Biochemist: The target is a monooxygenase from the Mycobacterium ulcerans group: MSAREQHASTTVGIVLMKSEEADGTVAYFTAECPQVRIQDRHTFYLCETEGMIRIPLAEVEEFLGKPLTMSRFLVVMSSYYGRARVEDDAFVITSEMSQLEPASS

The starting nanobody, numbered sequentially along its chain, is: DVQLVESGGGLVQPGGSLRLSCAASGFISSLNIMGWFRQAPGKEREFIGAIFPGNGRTFYAVSEKGRFTISRDNSKNTLYLQMNSLRPEDTAVYYCAALNLNYLGSSQFQYWGQGTLVTVSS

Here is the predicted structure of the unmutated complex.
Amino acid sequence: MSAREQHASTTVGIVLMKSEEADGTVAYFTAECPQVRIQDRHTFYLCETEGMIRIPLAEVEEFLGKPLTMSRFLVVMSSYYGRARVEDDAFVITSEMSQLEPASS
Amino acid sequence: DVQLVESGGGLVQPGGSLRLSCAASGFISSLNIMGWFRQAPGKEREFIGAIFPGNGRTFYAVSEKGRFTISRDNSKNTLYLQMNSLRPEDTAVYYCAALNLNYLGSSQFQYWGQGTLVTVSS
Repeated sequence: MSAREQHASTTVGIVLMKSEEADGTVAYFTAECPQVRIQDRHTFYLCETEGMIRIPLAEVEEFLGKPLTMSRFLVVMSSYYGRARVEDDAFVITSEMSQLEPASS
Repeated sequence: DVQLVESGGGLVQPGGSLRLSCAASGFISSLNIMGWFRQAPGKEREFIGAIFPGNGRTFYAVSEKGRFTISRDNSKNTLYLQMNSLRPEDTAVYYCAALNLNYLGSSQFQYWGQGTLVTVSS
């Protein structure tokens, strides 16, 4: 548990419910982010890496050949661990350790 | 234990068409994604597109949109790349690749064929 909790503070992850949008996101990872580890759990994908996952929806849209809004993407992404934010049409998740403010400041 | 063998490469004139095949054998039921790549002389290997065998969905690199089509014959475990409107810049070795997402927990393609050469020359 403590090793997983420490690993979780440097590891980030997302869960994508299987769908056309999830398959497009996985294809994006295989093309552009091979460091992302992906497990096929039958009804969903578990995607994990160290430090950061950044998913620019415009690039996923190009693979899909159809529009992908952030609201639609967030329906597909059922859960995550890490610190999530949306910036400039990208979903970004970073490790909580990398987002801590400096203690001496 | 997956083997991939490409075929169908050759010499073709600009504007022509060519269909590449990739025969897959071994533990192919576990493959989540199959795809095509190419490598021109002096360049890095380039992703063309992929197919998800379980549902038939295909995805393409933006640069290949509209000219290349990926398809699969489930009964023969064969992946195809239909290339139309070929240009000299398409000259490359074309590779079939496959990925079992649950093996090693990686999104990198794990299995590769030896490639088939396509030469587009006038």

Structural biologist: Every verdict on binding, like every structure, comes from computation rather than measurement.

Biochemist: What happens when binder Ser107, in CDR3, goes to Leu?

Structural biologist: It is predicted to be very harmful. Serine rests against target Thr30 and Ile38 and hydrogen-bonds to the backbone of Cys33, Pro34 and Val36. With leucine, no reliable pose emerges, perhaps because the space is too tight.

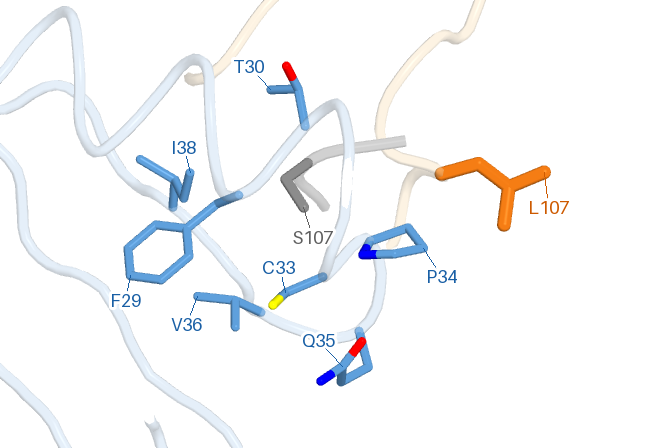
Ser107 to Leu, overlaid on the earlier pose, with the old side chain gray, the new one orange, and target residues including Thr30, Pro34 and Val36 blue. Each close-up shows one of several predicted models, with close polar atoms joined by dashes; the text counts only contacts that most of the models share.

Biochemist: And Ser107 to Arg?

Structural biologist: The modelled interaction gets much weaker. The nanobody cannot be placed with confidence, which suggests that a long, charged side chain fits poorly where serine meets the target backbone.

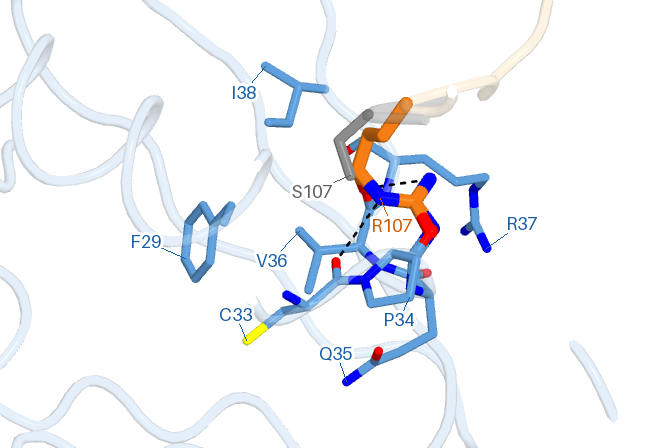
Ser107 to Arg, with target Pro34, Val36 and Arg37.

Biochemist: What about its neighbor, Gln108 to Val?

Structural biologist: That is predicted to be severely damaging. Glutamine lies against target Pro34, and a short, branched valine may not reproduce that fit, though the variant's pose is too uncertain to tell.

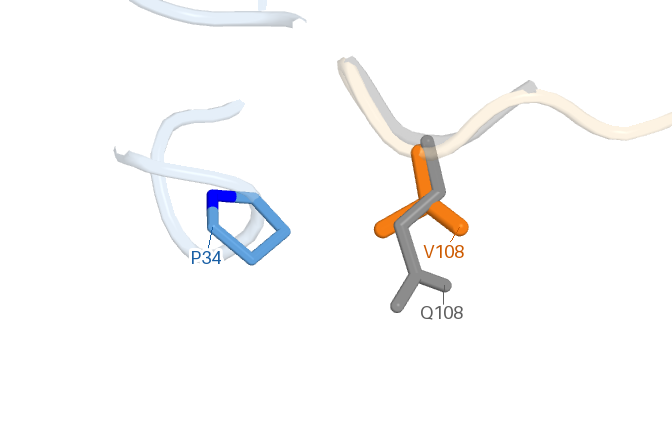
Gln108 to Val, with target Pro34.

Biochemist: Suppose Leu104 to Gly, also in CDR3, accompanies Ser107 to Arg.

Structural biologist: The pair is predicted to bind more weakly. Binder position 104 has no lasting target contact either way, while arginine loses serine's hydrogen bonds and only grazes target Pro34. The setback is milder than with arginine alone, so glycine may help the loop adjust.

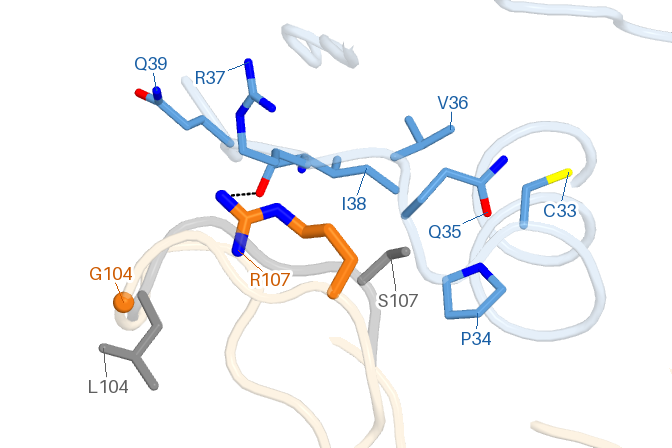
Leu104 to Gly and Ser107 to Arg, with the target stretch from Cys33 to Gln39.

Biochemist: How about Arg57 to Asn, in CDR2, with Ser107 to Arg?

Structural biologist: Much weaker binding is predicted. Binder Arg57 lies against target Glu20 and forms a salt bridge with Asp23. The variant has no dependable pose, but neither does Ser107 to Arg alone, so this says little about asparagine.

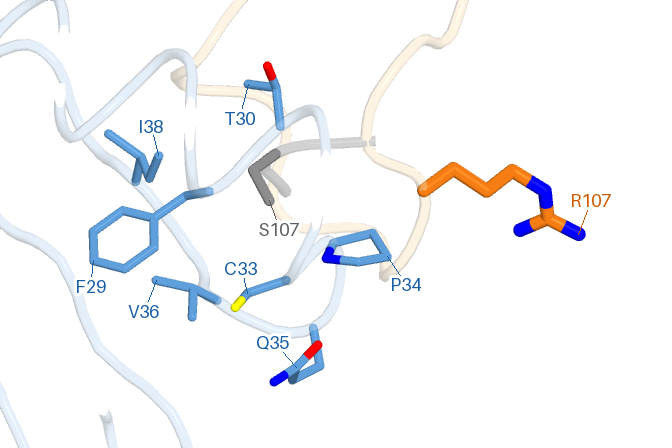
Ser107 to Arg, overlaid on the earlier pose, with target Thr30, Pro34 and Ile38.

Biochemist: And Arg57 to His with Leu101 to Ser, in CDR3?

Structural biologist: Together they are predicted to be very harmful, and the docking becomes uncertain. They remove both the salt-bridging arginine and the leucine that covers target Ile38 and Tyr45. Losing that hydrophobic cover is a plausible cause, but the effects cannot be separated.

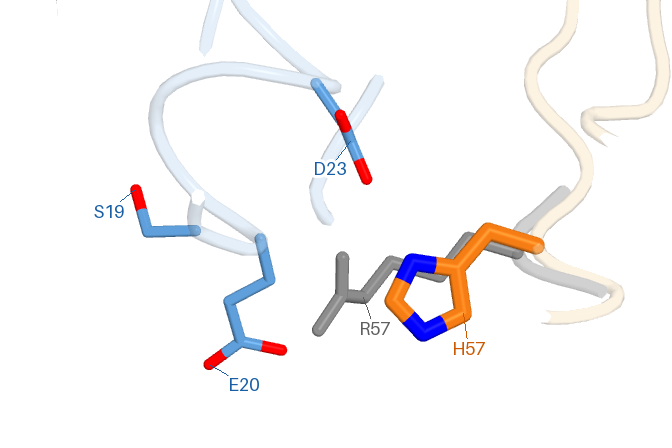
Arg57 to His, with target Ser19, Glu20 and Asp23.

Biochemist: What does Phe59 to Leu do in CDR2?

Structural biologist: It greatly weakens the modelled interaction. The ring spans a helical surface made of target Asp23, Gly24, Ala27, Phe63 and Leu64. Leucine yields no convincing pose, so hydrophobicity alone seems insufficient without the broad aromatic face.

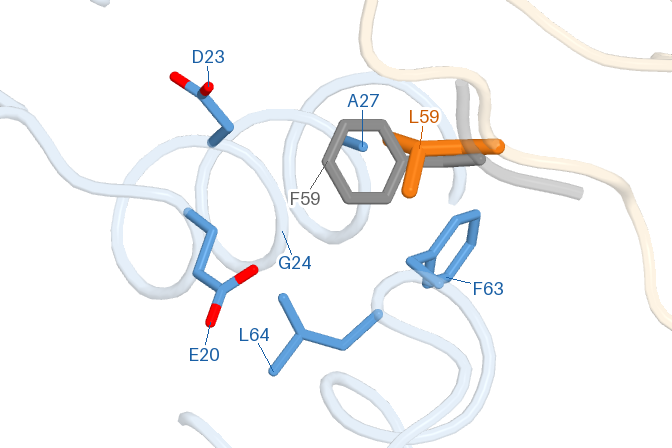
Phe59 to Leu, with target Gly24, Ala27, Phe63 and Leu64.

Biochemist: What if Arg57 to Asn is paired with Leu104 to Gly?

Structural biologist: This design is predicted to bind more tightly, and it replaces the starting sequence as the template for further steps. Asparagine trades the salt bridge for a hydrogen bond to target Asp23. Binder Gly104 still makes no steady contact, but Ser107 gains a backbone-to-backbone hydrogen bond with target Pro34. Glycine may let CDR3 settle differently, although neither mutation can claim the credit alone.

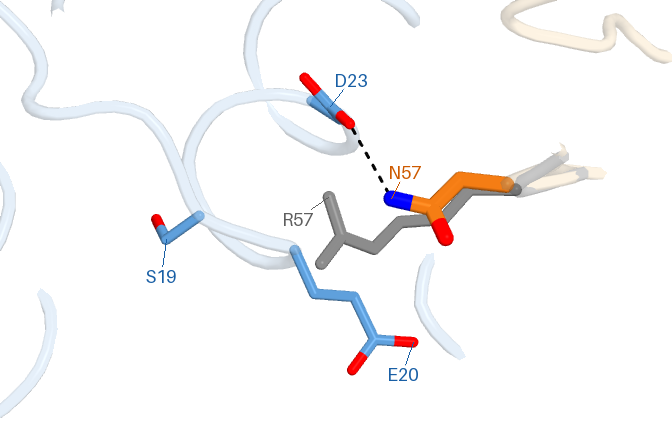
Arg57 to Asn, with target Ser19, Glu20 and Asp23.

Biochemist: On that template, how do Ser106 to Glu and Ser107 to Phe fare?

Structural biologist: They are predicted to be highly damaging, leaving no trustworthy pose. Binder Ser106 only brushes target Pro34, Val36 and Arg37, whereas Ser107 is hydrogen-bonded to the backbone there. Bulk at 107 is again a likely problem, though glutamate may contribute.

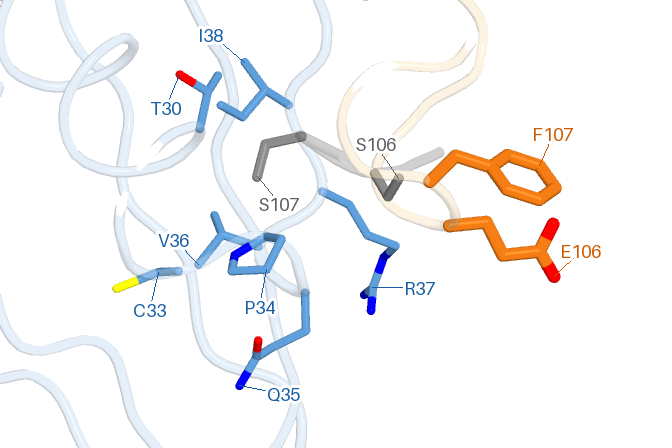
Ser106 to Glu and Ser107 to Phe, overlaid on the earlier pose, with target Pro34, Val36 and Arg37.

Biochemist: And Gly105 to Asp, in the same loop?

Structural biologist: The modelled interaction gets far weaker. Glycine lightly touches target Arg37, so an acid might seem a good partner, yet no clear binding mode results. Perhaps the loop needs glycine's backbone freedom or small size.

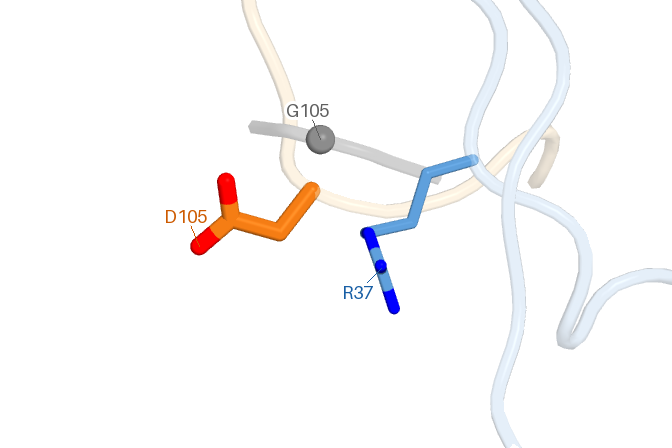
Gly105 to Asp, with target Arg37.

Biochemist: What of Ile33 to Leu in CDR1, with Asn102 to Asp in CDR3?

Structural biologist: That step is predicted to be very harmful. Leucine settles against target Thr30, where isoleucine only skims Val26 and Thr30. However, asparagine's hydrogen bond to the backbone of target Asp40 gives way to a negative charge beside that acid. Repulsion probably outweighs any added packing.

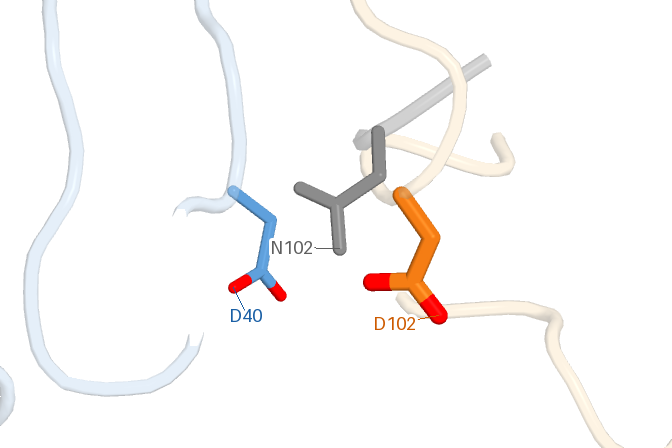
Asn102 to Asp, with target Asp40 and the old binder overlaid on the new pose.

Biochemist: How does Asn55 to Tyr turn out in CDR2?

Structural biologist: It is predicted to bind much more weakly. Asparagine hydrogen-bonds to target Asp23. Tyrosine can also donate a hydrogen bond, but its hydroxyl probably reaches too far; there is no reliable pose to confirm that.

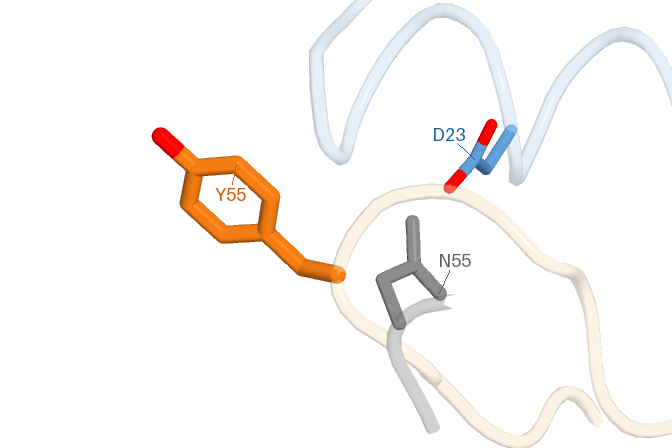
Asn55 to Tyr, overlaid on the earlier pose, with target Asp23.

Biochemist: And Phe59 to Asn with Asn102 to Arg?

Structural biologist: The prediction is severe damage, with no settled placement. The binder gives up both its ring against the target helices and the asparagine bonded to target Asp40. Given the leucine result at 59, losing the ring could be enough.

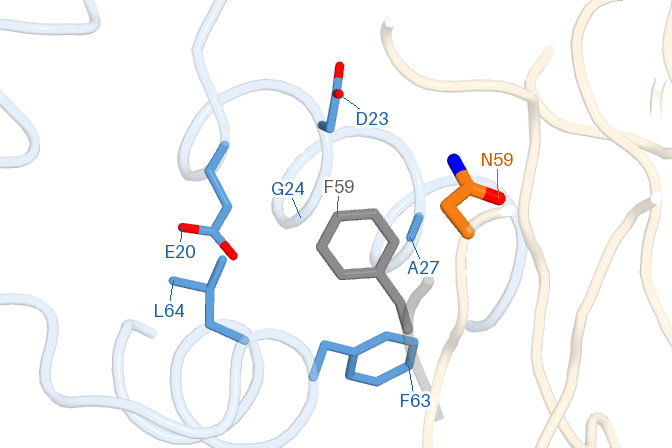
Phe59 to Asn, overlaid on the earlier pose, with target Ala27, Phe63 and Leu64.

Biochemist: What about Phe109 to Tyr, in CDR3?

Structural biologist: The modelled interaction gets stronger, and Tyr109 joins the template. Either ring rests on target Thr30, but now binder Leu99 does too. The hydroxyl shows no hydrogen bond to the target, so it may act by adjusting local packing.

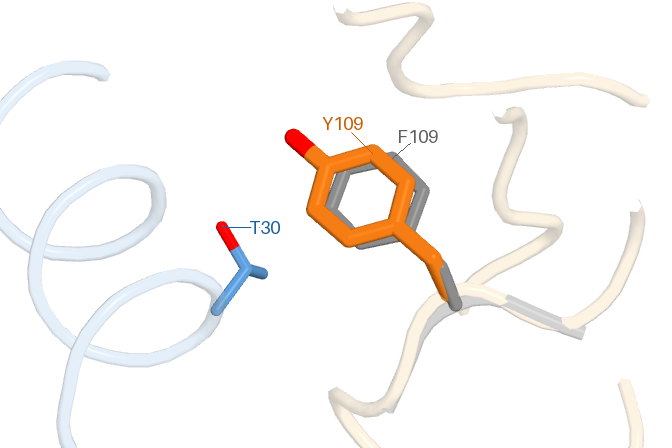
Phe109 to Tyr, with target Thr30.

Biochemist: Then Ser107 to Gly with Tyr109 to Lys?

Structural biologist: This is predicted to be harmful. Lysine loses the contact with target Thr30, and glycine gives up serine's hydrogen bonds, merely brushing Ile38. Binder Asn102 lets go of target Asp40, while binder Gln108 leaves target Pro34 to bond with the Ile38 backbone. Binder Leu101 gains contact with target Gln39 and a backbone hydrogen bond to Asp40, but these gains apparently fall short.

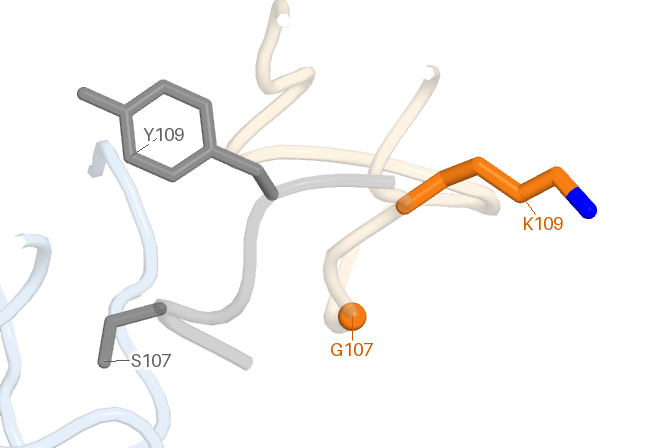
Ser107 to Gly and Tyr109 to Lys, with the old binder overlaid on the new pose and no target residue near enough to draw.

Biochemist: And Ser107 to Gly with Leu99 to Ile, also in CDR3?

Structural biologist: That combination is predicted to be advantageous, and both mutations enter the template. Isoleucine keeps leucine's contact with target Thr30, while glycine only skims Thr30, Pro34 and Val36 through Ile38. These contacts do not explain the gain. Still, serine's hydrogen bonds appear dispensable here, which casts suspicion on lysine in the previous step.

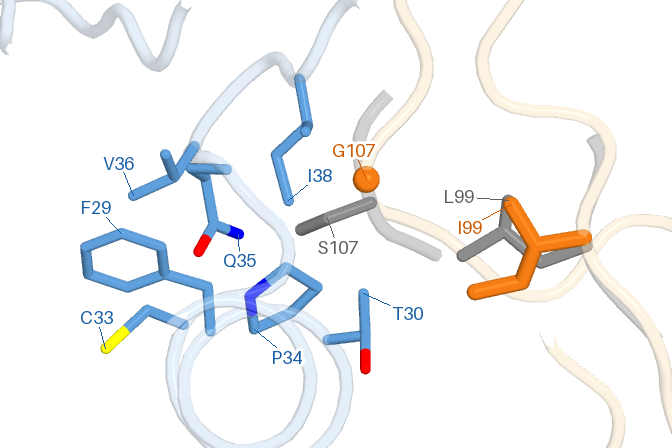
Leu99 to Ile and Ser107 to Gly, with target Thr30, Pro34, Val36 and Ile38.

Biochemist: Back in CDR2, what does Asn57 to Ser do?

Structural biologist: Weaker binding is predicted. The hydrogen bond to target Asp23 dwindles to a glancing contact, probably because serine is too short.

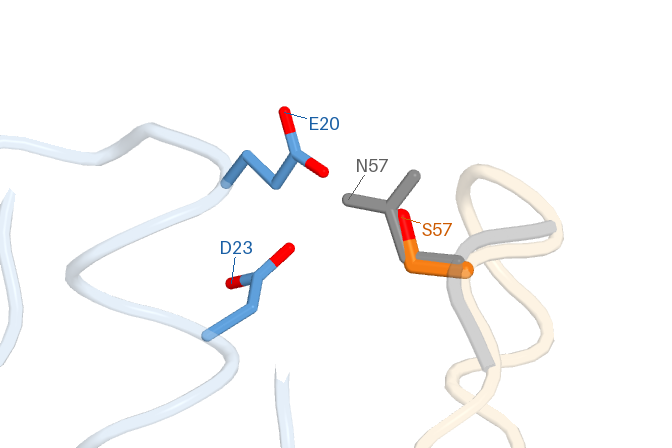
Asn57 to Ser, with target Glu20 and Asp23.

Biochemist: How about Asn32 to Ser, in CDR1, with Tyr109 to Phe?

Structural biologist: The modelled interaction becomes much weaker. Serine loses asparagine's hydrogen bond to target Asp40, and phenylalanine hardly reaches Thr30. Binder Leu101 gains a backbone hydrogen bond with target Asp40 but no longer nestles against it or Tyr45. Both mutations may contribute.

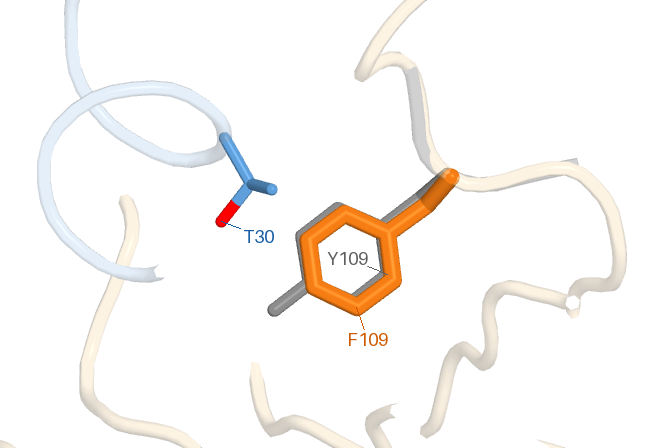
Tyr109 to Phe, with target Thr30.

Biochemist: And Phe59 to Gln with Gly105 to Ala?

Structural biologist: They are predicted to be very damaging, and no credible pose remains. Glutamine removes the ring from the target helices. In this template, binder Gly105 makes a backbone-to-backbone hydrogen bond with target Ile38, which even a methyl group might disturb, though alanine's effect is not isolated.

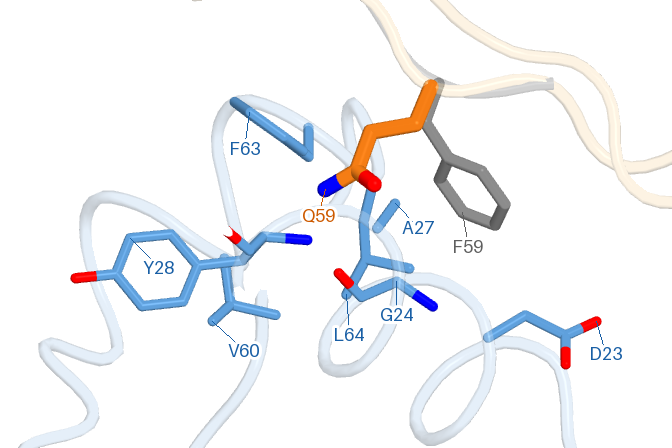
Phe59 to Gln, overlaid on the earlier pose, with target Ala27, Phe63 and Leu64.

Biochemist: Which design comes out best overall?

Structural biologist: The template carrying Arg57 to Asn, Leu99 to Ile, Leu104 to Gly, Ser107 to Gly and Phe109 to Tyr. It has a confidently modelled interface and is predicted to bind far more tightly than the start.

Its sequence is: DVQLVESGGGLVQPGGSLRLSCAASGFISSLNIMGWFRQAPGKEREFIGAIFPGNGNTFYAVSEKGRFTISRDNSKNTLYLQMNSLRPEDTAVYYCAAINLNYGGSGQYQYWGQGTLVTVSS

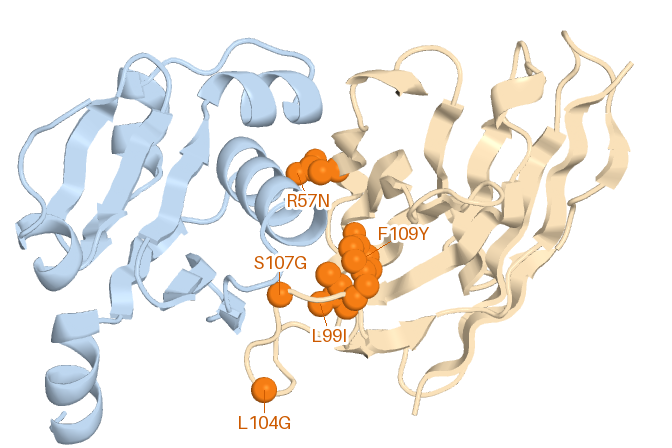
The final complex, with the target pale blue, the binder pale orange, and side chains that differ from the start as orange spheres.

Biochemist: So what does this target want from a binder?

Structural biologist: On the target's helices, the predictions favor an aromatic ring at binder position 59, covering target Gly24, Ala27, Phe63 and Leu64. Binder Phe47, Phe52 and Val62 also lie on these helices, though no step varies them. Target Asp23 is well served by the amides of binder Asn55 and Asn57, and target Thr30 by packing from binder Ile99 and Tyr109.

Along the target's strands, they favor hydrophobic binder Leu101 against target Ile38 and Tyr45, and a neutral hydrogen-bond donor, binder Asn32, for target Asp40. CDR3 does best with glycines at 104, 105 and 107, with Gly105 bonding to the backbone of target Ile38 and binder Gln108 resting on target Pro34.

On the binder, the predictions argue against bulk at 107 or 55, losing the ring at 59, serine at 57, aspartate at 105 and valine at 108. Less directly, paired mutations warn against lysine at 109, serine at 32 or 101, and a negative charge beside target Asp40.